Substitutions in a minibinder against a carrier domain-containing protein

The target is a carrier domain-containing protein from Streptomycetaceae.

Target sequence: MTLHPMVPEWLGPAEWDEAEDATGVTAPTPAELAAADPAARAALVEEYLRHEVAGILRTDPERVDPASPLTVVGIGSRTGVELQRRVHGAIGVELDLRTVLGAASITGLAAHTAESVAGVITASAARG

Starting binder: PSAAEITAIIRRNISITRNEVKELAKDKGLPKKERRRKLMDLRADLLEIAFYIEMKEEDTGASTEEEVKDWTELVAEFKKVVQ

This is the structural model for those sequences.
């Protein structure tokens, strides 16, 4: 759990990641992520994040500059929590809000997120 | 930002969120989908406040005891509305 220790488990993403939260943004599947090498995985996650950010901000994905800081693009604390929730629901990664709001770019956040996915995929594969 | 500035943000957000929780508690006729959306918005607000409390602790070293107490009470109020 990446949340502050005072936050009870039932407020965590697992309780709130239901299919009814679908927004029309298509996330990379676990199979696609597992099959991708690290650079391809980062690219898949970047495209996904760009679309989620666009959806949250109610703008076109083409208007979301992946090289800009998320705060410059328009992500604040509330919209950052929403992004955290959507990412966890879609690909199982729990992003720290500080990481989201401090990210120098969507590209950088995607690389960080893709590294977290790699850990989840590796742990799952090891279990067999 | 100073401890005092972060505290002001926390207190304002707790006050706003508490009012929203109370309004949702009174609104018994909401469609299931709309109620779920409001619950998710309130959850996001509670997590945002937790983020500011963490920021105050980590960035300034100041005590957050009062803010944690107030936040915890608000979370308990919210839990009643979730069920």

All structures and effects on binding are computed estimates, and none has been tested experimentally.

Modeling suggests that, upon p.Leu47Asn and p.Glu54Arg, the binder loses affinity for the target. These helix 2 substitutions make a hydrophobic side chain polar and reverse a charge. Neither the start nor the mutant can be placed reliably on the target, so contacts offer no explanation. The start remains the working design.

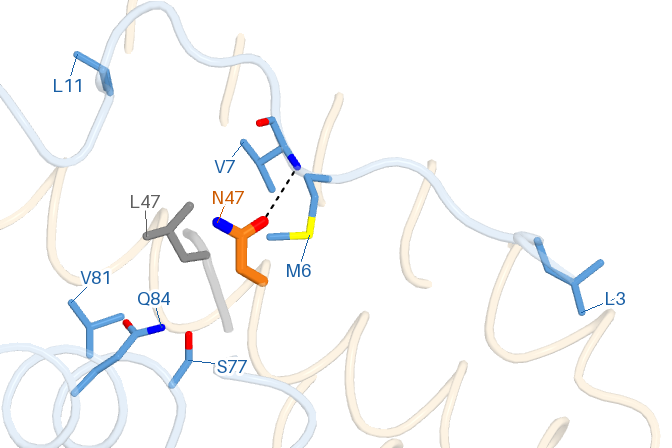
Binder p.Leu47Asn with target Leu11, Ser77 and Val81, showing the old side chain in gray, the new in orange and the target's residues in blue. Here and below, any dashes link polar atoms that lie close in one sampled model; the text counts only contacts that most of the models share.

For p.Arg43Leu with p.Asp45Glu, the model expects binding to fall. Helix 2 loses a positive charge and gains a longer acidic side chain. The binding mode is still uncertain, leaving the cause unknown, and both substitutions are discarded.

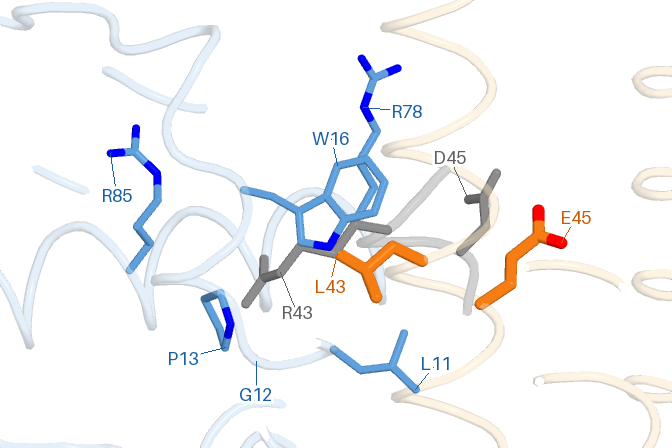
Binder p.Arg43Leu and p.Asp45Glu with target Leu11, Trp16 and Arg78.

Introducing p.Glu48Val and p.Lys79His greatly increases the predicted affinity. A well-defined complex appears, with Val48 in helix 2 against target Ser77 and His79 in helix 3 against target Trp10. Replacing long, charged side chains may ease close packing, though their contributions cannot be separated. This mutant becomes the working design.

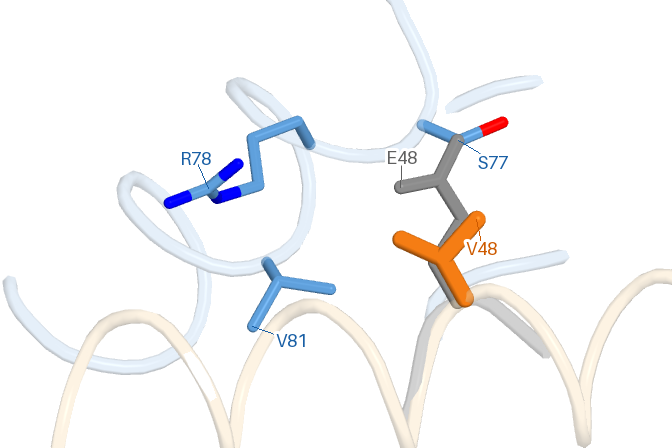
Binder p.Glu48Val with target Ser77, Arg78 and Val81.

After p.Met40Asp, p.Tyr52Phe and p.His79Lys, the binder likely binds far more loosely, and its placement becomes uncertain. In the working design, Met40 lies against target Trp16 and Arg85, Tyr52 grazes target Ser77, and His79 meets target Trp10. Putting charges beside both tryptophans could be costly, but no substitution is tested alone here. None is kept.

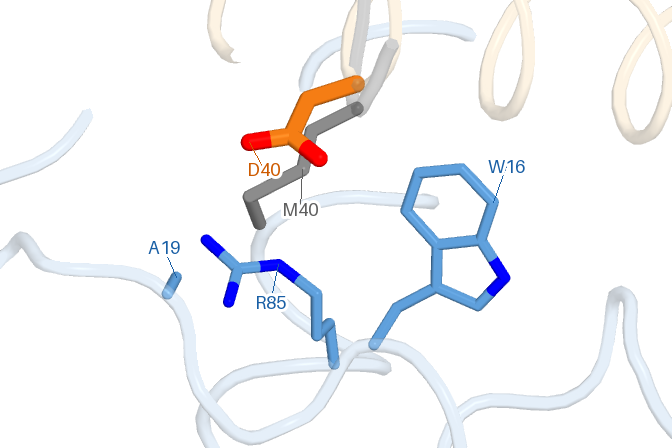
Binder p.Met40Asp with target Trp16 and Arg85.

The p.His79Leu mutant is likely to bind much less avidly than the working design. The model no longer settles on a complex, and this time one substitution is responsible. Hydrophobicity alone seems insufficient beside target Trp10, where the polarity or shape of histidine may matter. His79 stays.

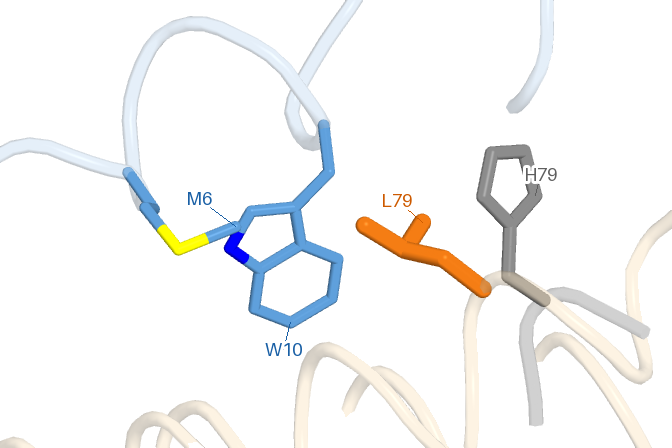
Binder p.His79Leu with target Met6 and Trp10.

Modeling suggests that, upon p.Phe51Leu, the binder gains affinity. Phe51 in helix 2 touches target Leu97, Arg98 and Leu101, whereas leucine reaches only the first two. Binder Leu47 also loses contact with target Val81. The lost contacts do not explain the gain, but an aliphatic side chain may fit better here than a rigid ring. Leu51 is carried forward.

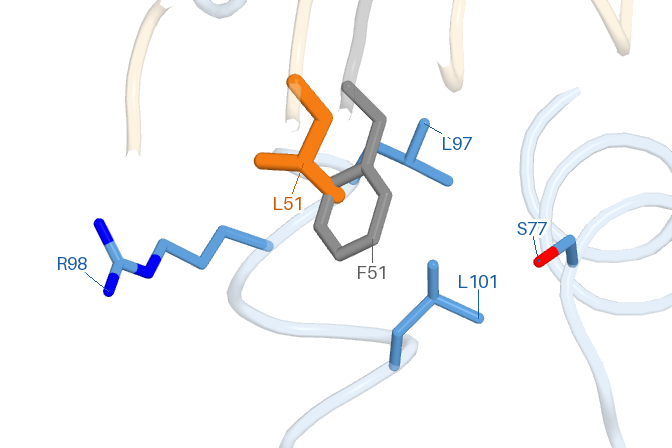
Binder p.Phe51Leu with target Leu97, Arg98 and Leu101.

For p.Met40Leu with p.Leu51Ile, the model expects binding to rise. Both positions keep their target partners, Trp16 and Arg85 for residue 40, and Leu97 and Arg98 for residue 51. Binder Leu47 now reaches target Leu11 and Leu97, while binder Asp59 loses its salt bridge to target Arg98. Better hydrophobic packing plausibly outweighs that loss. Both substitutions join the working design.

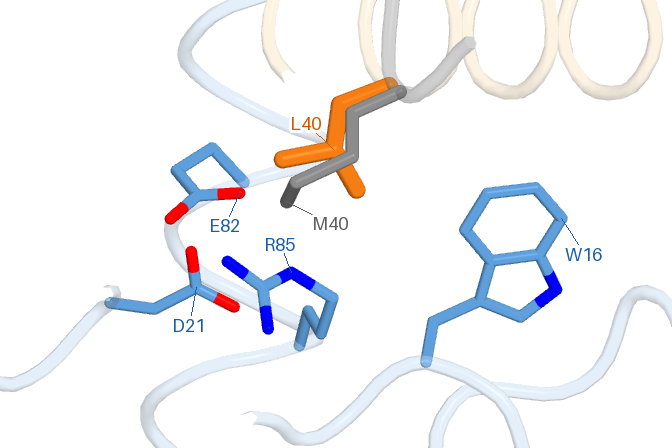
Binder p.Met40Leu with target Trp16 and Arg85.

Introducing p.Ala44Leu and p.Glu58Lys sharply decreases the predicted affinity and leaves no dependable model of the complex. Binder Ala44 nestles against target Arg78 and Val81, where leucine may be too large. Binder Glu58 forms a salt bridge with target Arg98, which lysine would repel. Either could account for the loss, and both are dropped.

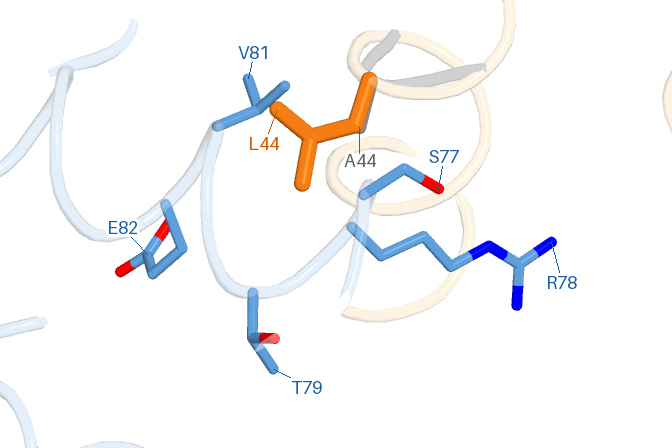
Binder p.Ala44Leu, laid onto the earlier design's pose, with target Arg78 and Val81.

After p.Arg36Phe, p.Ala50Gly and p.Glu58Phe, the binder likely binds much more weakly, in no clear orientation. Binder Arg36, despite lying near the positive target Arg85, forms salt bridges with target Glu18 and Asp21 and a hydrogen bond to the Trp16 backbone. Phenylalanine can replace neither these nor the salt bridge of binder Glu58. Ala50 only brushes target Met6 and Val7, but glycine may destabilize helix 2. The working design stands.

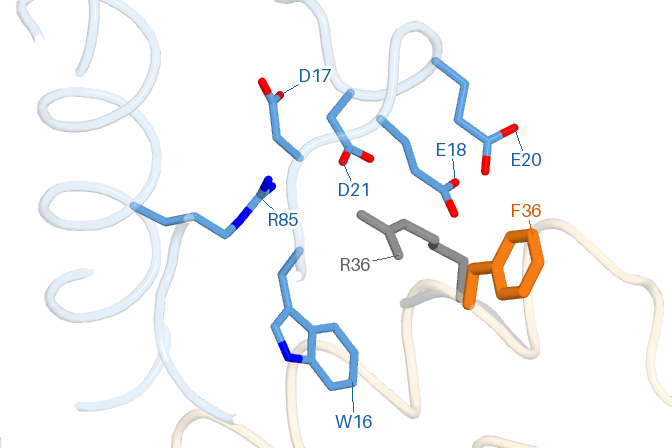
Binder p.Arg36Phe, laid onto the earlier design's pose, with target Trp16, Glu18 and Asp21.

The p.Glu20Asp, p.His79Asp mutant is likely to bind about as well as the working design. Shortening binder Glu20 in helix 1 reduces its salt bridge with target Arg78 to a glancing contact. Asp79 still rests on target Trp10, and binder Glu57 gains a hydrogen bond to target His4. Position 79 thus seems to accept a compact polar residue without a ring, although opposing effects could cancel. Neither substitution is adopted.

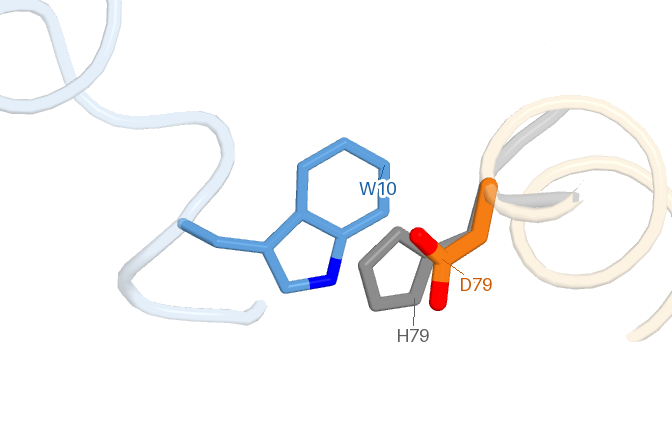
Binder p.His79Asp with target Trp10.

Modeling suggests that, upon p.Glu20Arg and p.His79Leu, the binder loses much of its affinity, along with any definite placement. Arginine at binder position 20 would repel target Arg78 instead of pairing with it. However, Leu79 alone already causes a large predicted loss, so the cost of the charge reversal is unknown. Both are set aside.

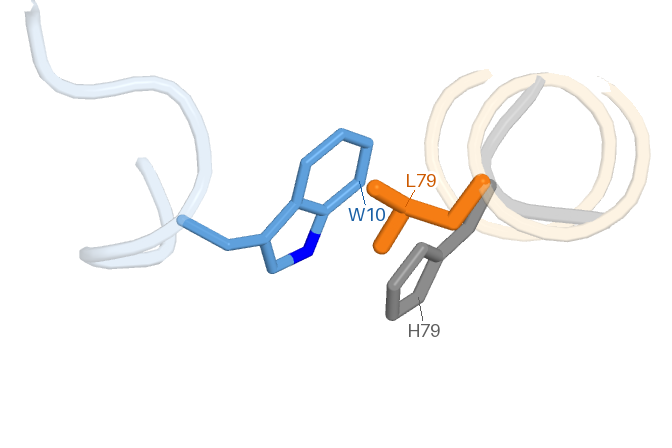
Binder p.His79Leu, laid onto the earlier design's pose, with target Trp10.

For p.Glu54Ser, p.Trp71Met and p.Val75Ile together, the model expects binding to rise. In helix 3, Ile75 adds target Pro8 to the Trp10 and Leu11 contacts made by valine. Trp71 spans target Met6, Val7, Pro8 and Leu11, while Met71 touches only Met6. In helix 2, Ser54 just skims target His4 and Arg98, against which glutamate packs. Binder Glu57 gains a hydrogen bond to target His4, and binder Leu47 leaves target Leu11. Redistributing bulk may improve the fit, but the credit belongs to the set, which enters the working design.

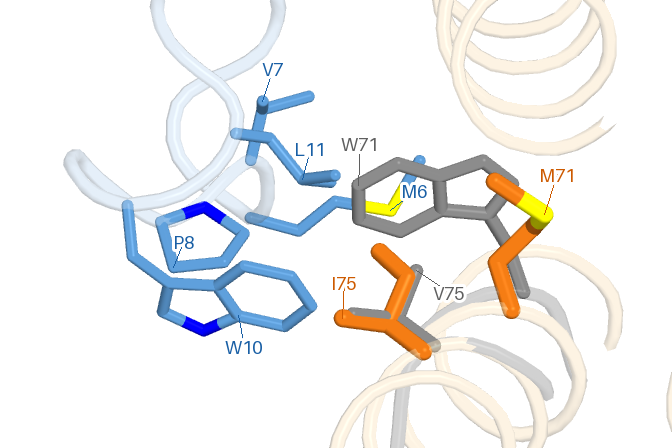
Binder p.Val75Ile and p.Trp71Met with target Met6, Pro8, Trp10 and Leu11.

Introducing p.Phe78Val greatly decreases the predicted affinity. Phe78 in helix 3 contacts target Trp10, Leu11 and Trp16, but valine reaches only Trp10. Binder Ile51 also loses contact with target Arg98. The smaller side chain probably leaves this hydrophobic patch underfilled, and Phe78 is retained.

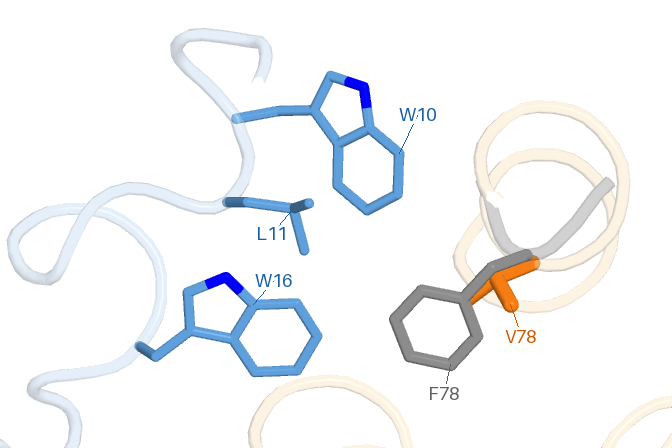
Binder p.Phe78Val with target Trp10, Leu11 and Trp16.

After p.Phe78Tyr, the binder likely binds far more loosely, and the complex becomes poorly defined. Tyrosine adds only a hydroxyl, which may crowd target Trp10, Leu11 and Trp16 or be buried without a hydrogen-bond partner. Together with valine, it suggests a need for both the size and the nonpolar character of Phe78, which stays.

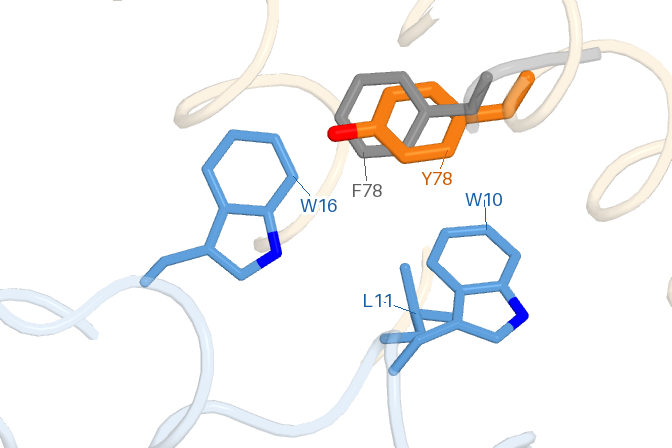
Binder p.Phe78Tyr with target Trp10, Leu11 and Trp16.

The p.Asp45Val, p.Val48Leu, p.Glu57Leu mutant is likely to bind much less avidly than the working design, and its position on the target is unresolved. It removes the salt bridge from binder Asp45 to target Arg78 and the hydrogen bond from binder Glu57 to target His4. Leu48 may also crowd target Ser77. The causes cannot be separated, and all three are rejected.

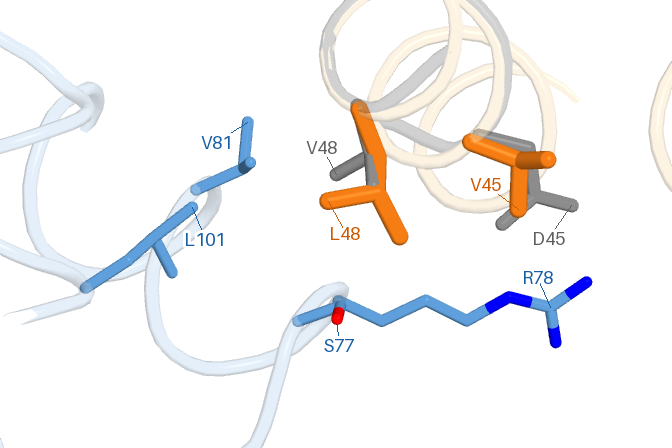
Binder p.Val48Leu and p.Asp45Val, laid onto the earlier design's pose, with target Ser77 and Arg78.

Modeling suggests that, upon p.Leu39His, p.Ser54Asp and p.Glu58Val, the binder suffers a large loss of affinity. No reliable complex emerges. Histidine makes the contact of binder residue 39 with target Trp16 more polar, aspartate adds charge near target His4 and Arg98, and valine removes the salt bridge to Arg98. Any of these may contribute, and the working design is unchanged.

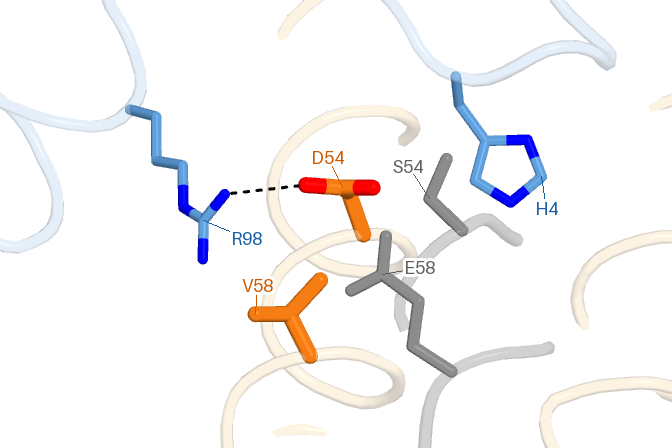
Binder p.Ser54Asp and p.Glu58Val with target His4 and Arg98.

Introducing p.Arg36Lys, p.Leu47Val and p.Glu58Lys strongly decreases the predicted affinity and shifts the binder on the target. Lys36 keeps the charge of arginine yet only grazes target Glu18, suggesting that the guanidinium group matters. Residue 47 moves from target Leu97 to Val81, and Lys58 finds no lasting partner. Binder Leu46 gains target Leu11, while binder Ile51 loses target Arg98. These effects are entangled, and no substitution is kept.

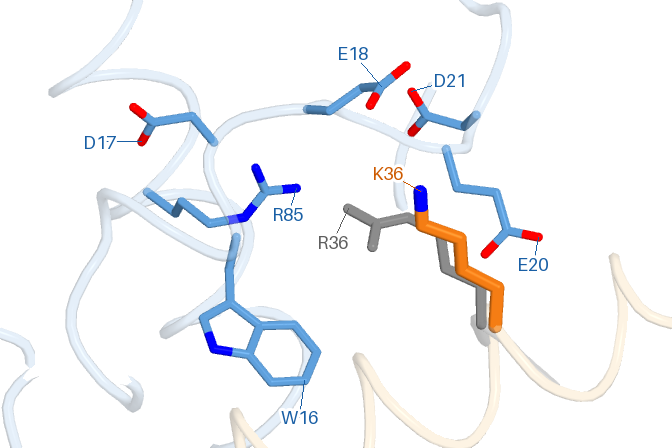
Binder p.Arg36Lys with target Trp16, Glu18 and Asp21.

The best design overall carries p.Met40Leu, p.Glu48Val, p.Phe51Ile, p.Glu54Ser, p.Trp71Met, p.Val75Ile and p.Lys79His. It has a confidently modeled interface and is predicted to bind far better than the start.

Final binder: PSAAEITAIIRRNISITRNEVKELAKDKGLPKKERRRKLLDLRADLLVIAIYISMKEEDTGASTEEEVKDMTELIAEFHKVVQ

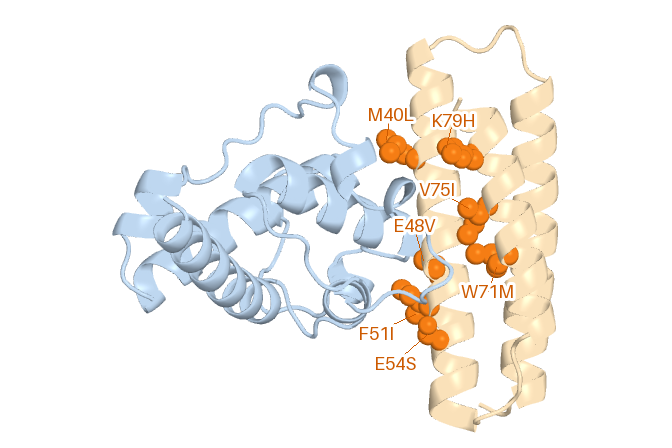
The final complex, with the target in pale blue, the binder in pale orange and side chains that differ from the start as orange spheres.

The predictions favor a binder that covers target Trp10, Leu11 and Trp16 with well-fitted, mostly hydrophobic side chains. Binder Phe78 touches all three, supported by Leu39, Leu40, Arg43, Ile75 and Val82. Beside target Trp10, binder position 79 favors a compact polar residue, histidine or perhaps aspartate. Near target Leu97 and Arg98, position 51 favors leucine or isoleucine over phenylalanine. Binder Ala44 and Val48 appear to suit the close approach to target Ser77, Arg78 and Val81.

The favored designs also match the target's charges. Binder Arg36 pairs with target Glu18 and Asp21, binder Glu20, Asp41 and Asp45 with target Arg78, and binder Glu58 with target Arg98. Every mutant replacing Arg36 or Glu58 has much weaker predicted binding, though always alongside other substitutions.

The clearest things to avoid, on these predictions, are valine or tyrosine at binder position 78 and leucine at 79. Less direct evidence argues against extra bulk at 44 and 48, aspartate at 40, and positive charges facing the target's arginines.